The binder covered a mostly helical surface of a MarR family transcriptional regulator, where aromatic and charged side chains lay together beside a short loop. All structures and binding outcomes here were computer predictions, not measurements.

Target sequence: MTKENSPCNFEECGFNYTLALINGKYKMSILYCLFRYEIVRYNELKRFLSSISFKTLTNTLRELENDGLIIRKEYAQIPPKVEYSLSKRGQSLIPILQAMSKWSKKDKKGKKCLN

Starting nanobody: DVQLVESGGGLVQPGGSLRLSCAASGFTFSDYDMGWFRQAPGKEREFIGAISSSGDFAYYAISERGRFTISRDNSKNTLYLQMNSLRPEDTAVYYCAAIGLDNGYNQRAENYDYWGQGTLVTVSS

Backbone model:
């Protein structure tokens, strides 16, 4: 298993590294929510992603936290308050989130200008 | 020719309610998140809350949760703020504003593209 197995093929290139980090039905949507609202509680994330199950939301947040993309902060109170925000690593993805928003804006305007 | 025009301000007794409206024109209303801010005399402009472009998600400043409700009607290009249980410290000029979807944090006034002129709310006996 040598470096000739490391030539930049599609699977080993930086694109795939980033894709593996953010891949999934809900990860980018959660990151976008935190990009827009800065500090968001668990139930607010559930409302933002209204179709997501509580189990899937919890697991997705755990994955994002384990990958160091979000920060989870828990406050001891009744009921417990849990807040989420982007980490510094998560914030470094903001240009990608902005590019997605810019692309959709241009694409939607093109469709509105037809007819 | 973008315009945001707030209305519904006025004098109200403590404990009372007011509903503010913000009529939008000159841009595609449904492409923007919308926010409400206020500014009391001698104070900095304060974020109240924001609502997503679809109207399905509203986010509020922690200090204002429970008394205020933001809604929008994209068919009428209108943003609303329902204020209940008003107190004298709610006295301020209230501004509506529009923010593009790629502009970053929508609680930061500097990220907003378009602003209304404001409507005065006075809470006094």
């Amino acid at each position: 298993m040598t470096k000739e197995n490391s030539p930049c093929n599609f699977e080993e290139c930086g694109f795939n590294y980033t894709l593996a980090l953010i891949n999934g039905k809900y990860k980018m949507s959660i990151l976008y929510c935190l990009f827009r609202y800065e500090i968001v509680r668990y139930n607010e994330l559930k409302r933002f992603l209204s179709s997501i199950s509580f189990k899937t939301l919890t697991n997705t947040l755990r994955e994002l936290e384990n990958d160091g993309l979000i920060i989870r902060k828990e406050y001891a109170q009744i009921p417990p308050k849990v807040e989420y925000s982007l980490s510094k690593r998560g914030q470094s993805l903001i240009p990608i989130l902005q590019a997605m928003s810019k692309w959709s804006k241009k694409d939607k305007k093109g469709k509105k200008c037809l007819n | 020719d973008v315009q945001l025009v707030e209305s519904g301000g006025g004098l109200v007794q403590p404990g009372g309610s007011l509903r503010l409206s913000c009529a939008a024109s000159g841009f595609t209303f449904s492409d923007y998140d919308m926010g409400w801010f206020r500014q009391a005399p001698g104070k900095e402009r304060e974020f109240i809350g924001a609502i997503s472009s679809s109207g399905d998600f509203a986010y509020y400043a922690i200090s204002e949760r429970g008394r205020f409700t933001i809604s929008r009607d994209n068919s009428k290009n209108t943003l609303y703020l329902q204020m209940n249980s008003l107190r004298p410290e709610d006295t301020a000029v209230y501004y509506c504003a529009a923010i593009g979807l790629d502009n970053g944090y929508n609680q930061r006034a500097e990220n907003y593209d378009y602003w209304g002129q404001g409507t005065l709310v006075t809470v006094s006996s």

Residues are numbered sequentially along each chain, without an antibody scheme. Initially, the binder's first recognition loop, CDR1, formed salt bridges with target Arg36 and Lys108. CDR2 lay against target Tyr37, Glu44, Arg47 and Phe48, while CDR3 made several backbone hydrogen bonds to target Arg36.

## Candidate 1: Y59D, G104L

With Y59D and G104L present, the binder's hold was predicted to loosen greatly. Binder Tyr59 had rested against target Tyr37 and Glu44, and Gly104 had hydrogen-bonded to target Arg36. No reliable pose emerged. Aspartate may have repelled Glu44, or leucine crowded the loop. The starting design stayed.

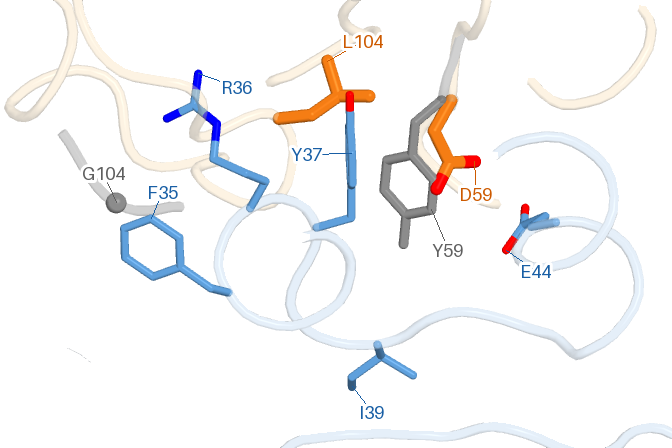
Y59D and G104L overlaid on the earlier pose near target Arg36, Tyr37 and Glu44, with old side chains gray, new ones orange and target residues blue. The close-ups each come from a single predicted structure, whose polar contacts are dashed; the discussion ignores those that don't recur across predictions.

## Candidate 2: L101Q, D102F, N106L

In the L101Q, D102F and N106L variant, the predicted interaction was strengthened. Binder Asp102 had contacted target Gln98 and Lys102, whereas phenylalanine nestled against target Tyr32, Ile94, Leu97, Gln98 and Ser101. Gln101 added a hydrogen bond to target Tyr32, and Leu106 kept asparagine's contacts with target Arg36 and Tyr37.

Covering a partly hydrophobic patch with a ring plausibly helped, although the three swaps were not separated. This became the best design so far.

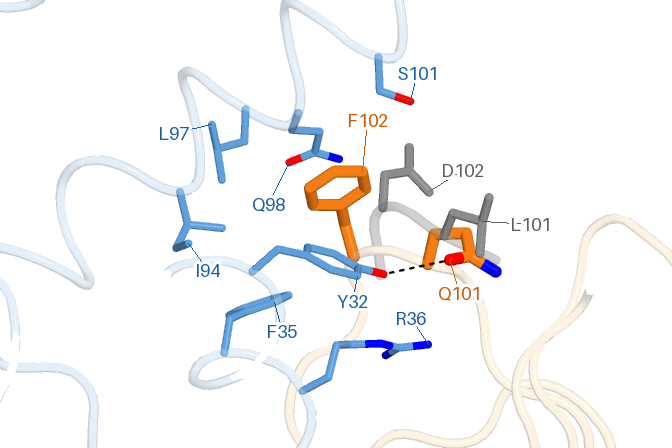
D102F and L101Q beside target Tyr32, Ile94, Leu97 and Gln98.

## Candidate 3: F57V, Y59N, L106Y

Grafting F57V, Y59N and L106Y onto the best design so far sharply loosened its predicted grip. All three replaced residues had leaned on target Tyr37. Shrinking two and enlarging the third may have spoiled that fit, but the binder could not be placed confidently. The swaps were dropped.

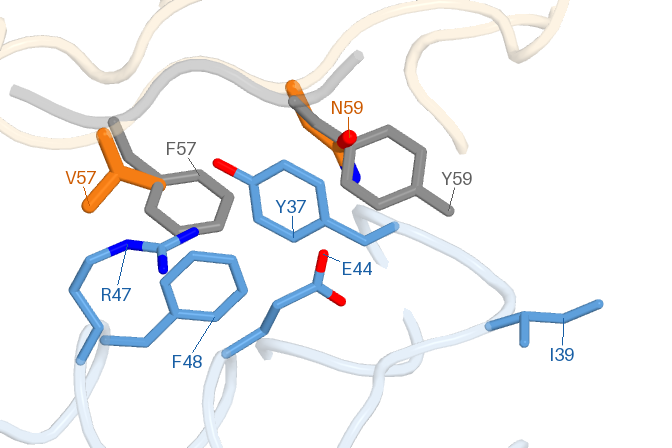
F57V and Y59N near target Tyr37, Arg47 and Phe48.

## Candidate 4: G104Y, Y105N, Q107N

Given G104Y, Y105N and Q107N, the hold was expected to slacken severely. This stretch of CDR3 had followed target Phe35 through Glu38, and the variant, which was discarded, had no dependable pose. Glycine permits backbone shapes that tyrosine disfavors, which offered one possible explanation.

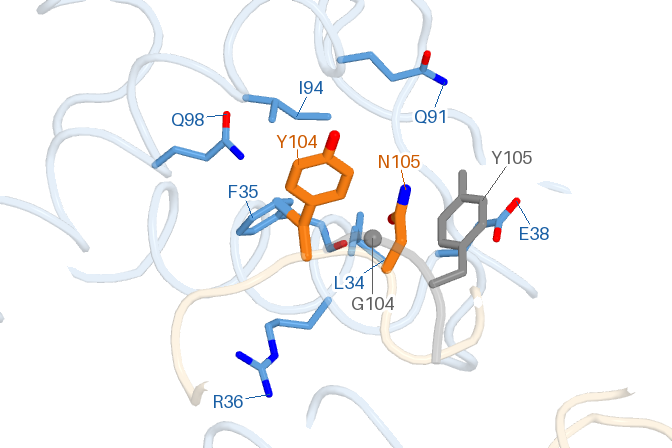
Y105N and G104Y beside target Phe35, Arg36 and Glu38.

## Candidate 5: Y59R, Q101T, F102N

In the Y59R, Q101T and F102N variant, modelled binding was much weaker, with no convincing placement. The swaps removed the rings covering target Tyr37 and the Ile94 patch, along with the side chain bonded to target Tyr32. Lost packing probably contributed, and none was kept.

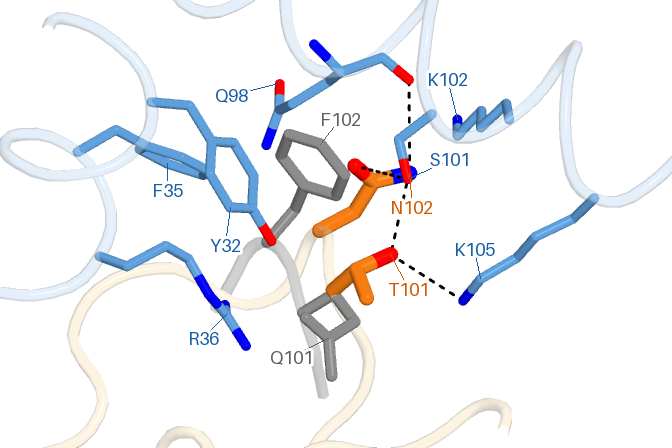
F102N and Q101T near target Tyr32, Gln98 and Ser101.

## Candidate 6: F102E

Adding F102E alone loosened the predicted grip. Glutamate gave up the ring's packing for a backbone hydrogen bond to target Gln98 and a salt bridge with target Lys105. Binder Gln101 also lost its side-chain bond to target Tyr32. Charge pairs must compete with water, and this one apparently could not repay the lost packing, so Phe102 stayed.

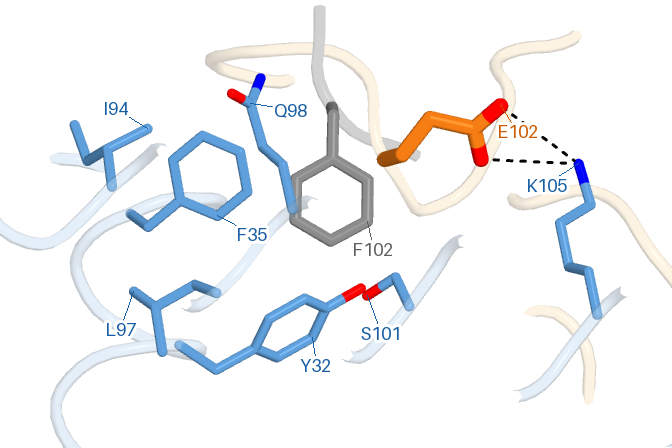
F102E among target Tyr32, Ile94, Leu97 and Lys105.

## Candidate 7: L106Q

Once L106Q was present, the computed hold loosened drastically, leaving no trustworthy pose. Binder Leu106, which was retained, had lain against target Arg36 and Tyr37. Polarity alone was an incomplete explanation, since the original asparagine made the same contacts. Perhaps glutamine's longer reach put its amide somewhere unsuitable.

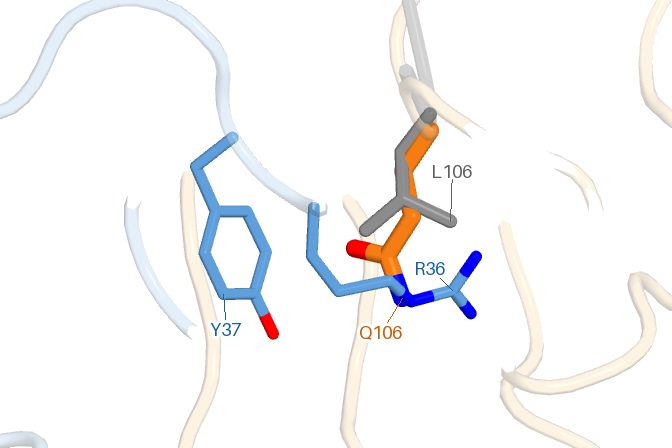
L106Q beside target Arg36 and Tyr37.

## Candidate 8: G100R, F102M, G104R

In the G100R, F102M and G104R variant, the predicted interaction was greatly weakened. Both binder glycines had bonded through their backbones to target Arg36, so arginines might have brought crowding and charge repulsion. Methionine also replaced the ring on the target's Ile94 patch. The candidate lacked a credible pose and was set aside.

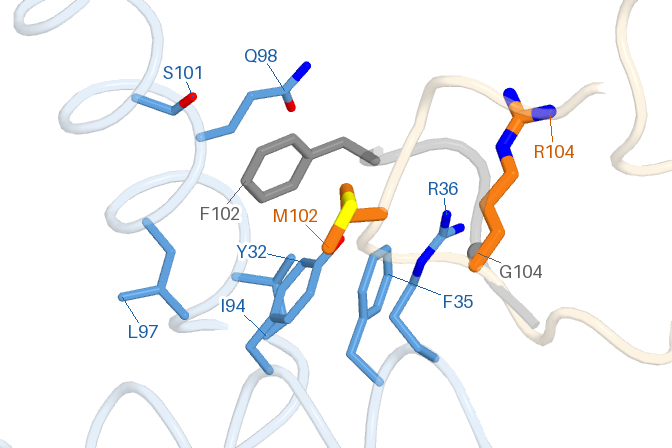
F102M and G104R overlaid on the earlier pose near target Tyr32, Arg36 and Ile94.

## Candidate 9: F57W, Q101E, F102E

Introducing F57W, Q101E and F102E left the modelled grip far looser and the pose uncertain. F102E had already hurt alone. A second acid near target Tyr32, or a larger ring against target Arg47 and Phe48, may have added to the cost. None was carried forward.

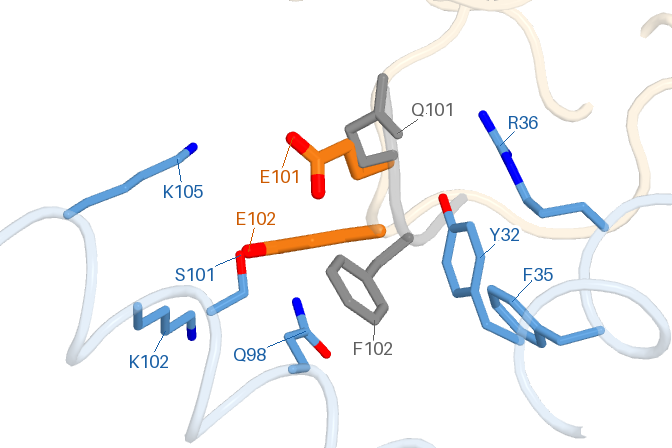
F102E and Q101E overlaid on the earlier pose near target Tyr32, Gln98 and Lys105.

## Candidate 10: Y105A

Provided Y105A was present, the hold was predicted to tighten. Binder Tyr105 had touched target Phe35 and Glu38, while alanine touched only Glu38. However, binder Gln107 gained a hydrogen bond to that glutamate, and binder Arg108 now packed against it. Removing the ring seemingly let its neighbors settle closer. This became the best design so far.

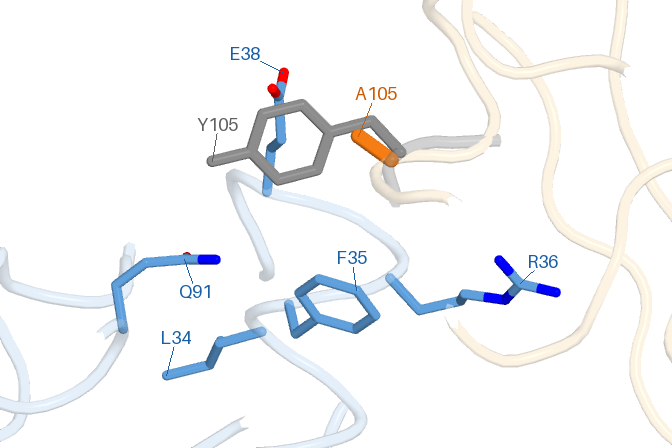
Y105A beside target Phe35 and Glu38.

## Candidate 11: F102E, Q107E

In the F102E and Q107E variant, the computed interaction was weakened and the pose shifted. Binder Glu102 again traded the hydrophobic patch for target Lys105. Glu107 replaced a hydrogen bond to target Glu38 with a nearby negative charge, which was probably repulsive. Both swaps were dropped.

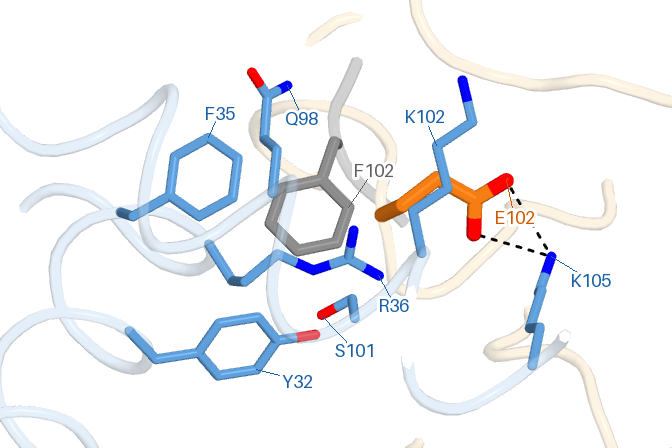
F102E near target Tyr32, Gln98 and Lys105.

## Candidate 12: Q107S

Grafting Q107S onto the best design so far left its predicted grip about the same. Serine preserved the hydrogen bond to target Glu38, although binder Arg108 lost its packing there. The bond seemed to matter more than side-chain length. Gln107 stayed.

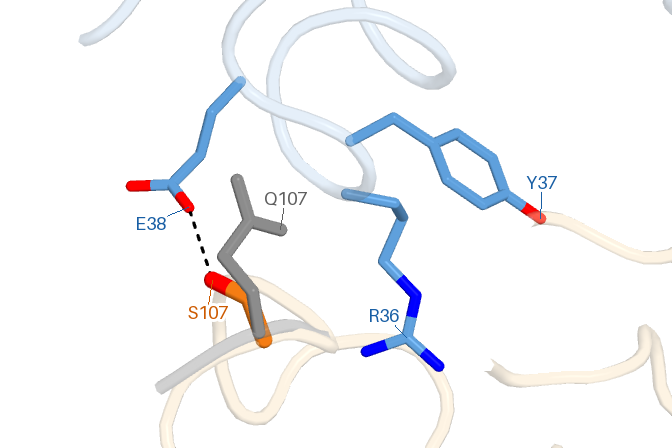
Q107S beside target Tyr37 and Glu38.

## Candidate 13: D33M, A58G, F102L

With D33M, A58G and F102L in place, the hold was expected to weaken greatly, and no reliable pose was found. Methionine could not reproduce binder Asp33's salt bridge with target Arg36, and leucine offered the Ile94 patch less surface. Ala58 had only grazed target Arg47. The cause remained unresolved, and all three were discarded.

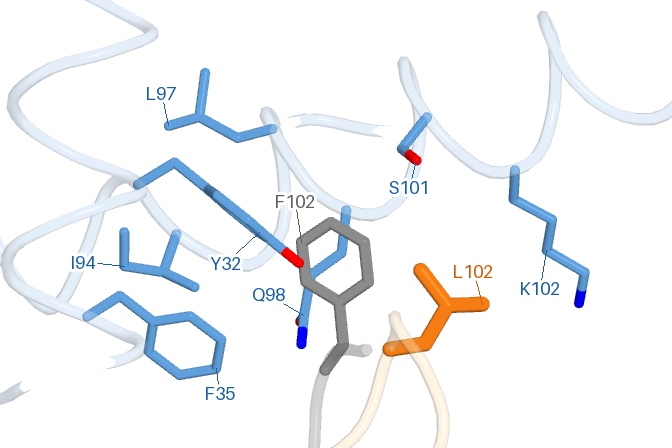
F102L among target Tyr32, Ile94 and Leu97.

## Candidate 14: D33Q, Y59R, G100E

In the D33Q, Y59R and G100E variant, predicted binding fell steeply. Binder Arg59 still lay on target Tyr37 and gained hydrogen bonds and a salt bridge, the latter with target Glu44. Glu100 kept its backbone bond to target Arg36, but Gln33 reduced the salt bridge there to a hydrogen bond. That loss, with contacts shed by binder Gln101 and Arg108, may have outweighed the gains. Nothing was kept.

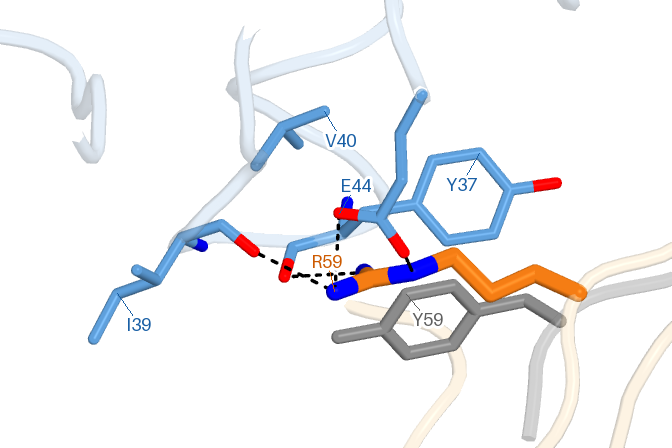
Y59R beside target Tyr37, Ile39 and Glu44.

## Candidate 15: F57P, L106I

Adding F57P and L106I improved the modelled grip, giving a new best design so far. Proline kept phenylalanine's contacts with target Arg47 and Phe48 but not Tyr37, while isoleucine matched leucine's contacts. Binder Gln101 moved its side-chain bond from target Tyr32 to Lys105. The contacts did not clearly explain the gain, though both new residues restrict the backbone and might have steadied their loops.

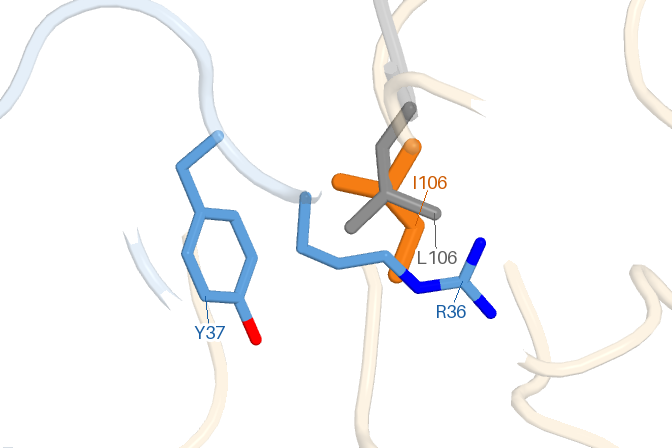
L106I against target Arg36 and Tyr37.

## Candidate 16: Q101V, F102E

With Q101V and F102E present, the hold was predicted to loosen greatly. Valine kept the backbone bond to target Tyr32 but lost glutamine's bond to target Lys105. Glu102 paired with that lysine and abandoned the hydrophobic patch, probably compounding the loss. Neither swap was retained.

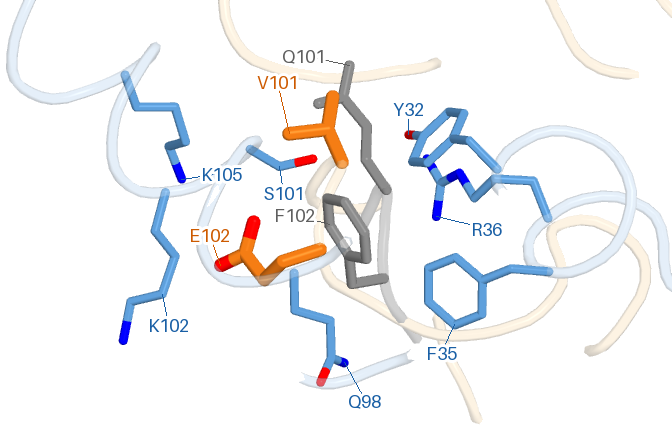
F102E and Q101V near target Tyr32, Gln98 and Lys105.

## Candidate 17: I106V

In the I106V variant, the predicted interaction was essentially preserved. Valine, also hydrophobic and branched near the backbone, kept the contacts with target Arg36 and Tyr37, although binder Ile99 no longer packed against Arg36. Isoleucine's extra carbon seemed dispensable, but Ile106 stayed.

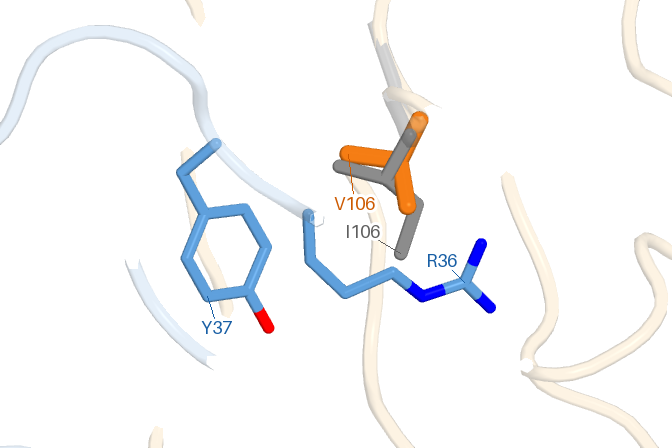
I106V against target Arg36 and Tyr37.

## The final design

Candidate 15 was the overall best, differing from the start by F57P, L101Q, D102F, Y105A and N106I. Its predicted binding was far better than the starting design's, with moderate confidence in the modelled interface.

Final sequence: DVQLVESGGGLVQPGGSLRLSCAASGFTFSDYDMGWFRQAPGKEREFIGAISSSGDPAYYAISERGRFTISRDNSKNTLYLQMNSLRPEDTAVYYCAAIGQFNGAIQRAENYDYWGQGTLVTVSS

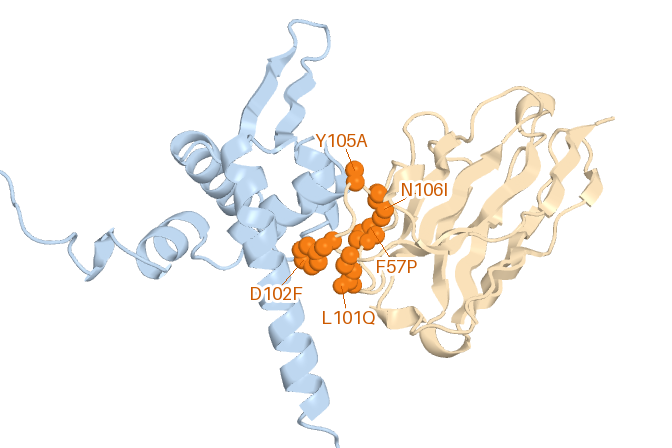
The final complex, with the target pale blue, the binder pale orange and side chains that differ from the start as orange spheres.

## What this target wanted

The predictions favored phenylalanine at binder position 102, covering target Tyr32, Ile94 and Leu97, beside a hydrogen-bonding Gln101. Target Arg36 was held by the binder's acidic Asp33, the backbones of Gly100 and Gly104, and a branched hydrophobic residue at 106. Around target Glu38, the preferred binder had a small residue at 105, a neutral hydrogen-bond donor at 107 and the positive Arg108. Binder Pro57 and Tyr59 together covered target Tyr37, Arg47 and Phe48.

Single swaps argued against glutamate at 102 and glutamine at 106. Replacing binder Asp33, Tyr59, Gly100 or Gly104, or placing an acid at 107, also went with weaker predicted binding, but only in combined swaps, so the case for avoiding each was less certain.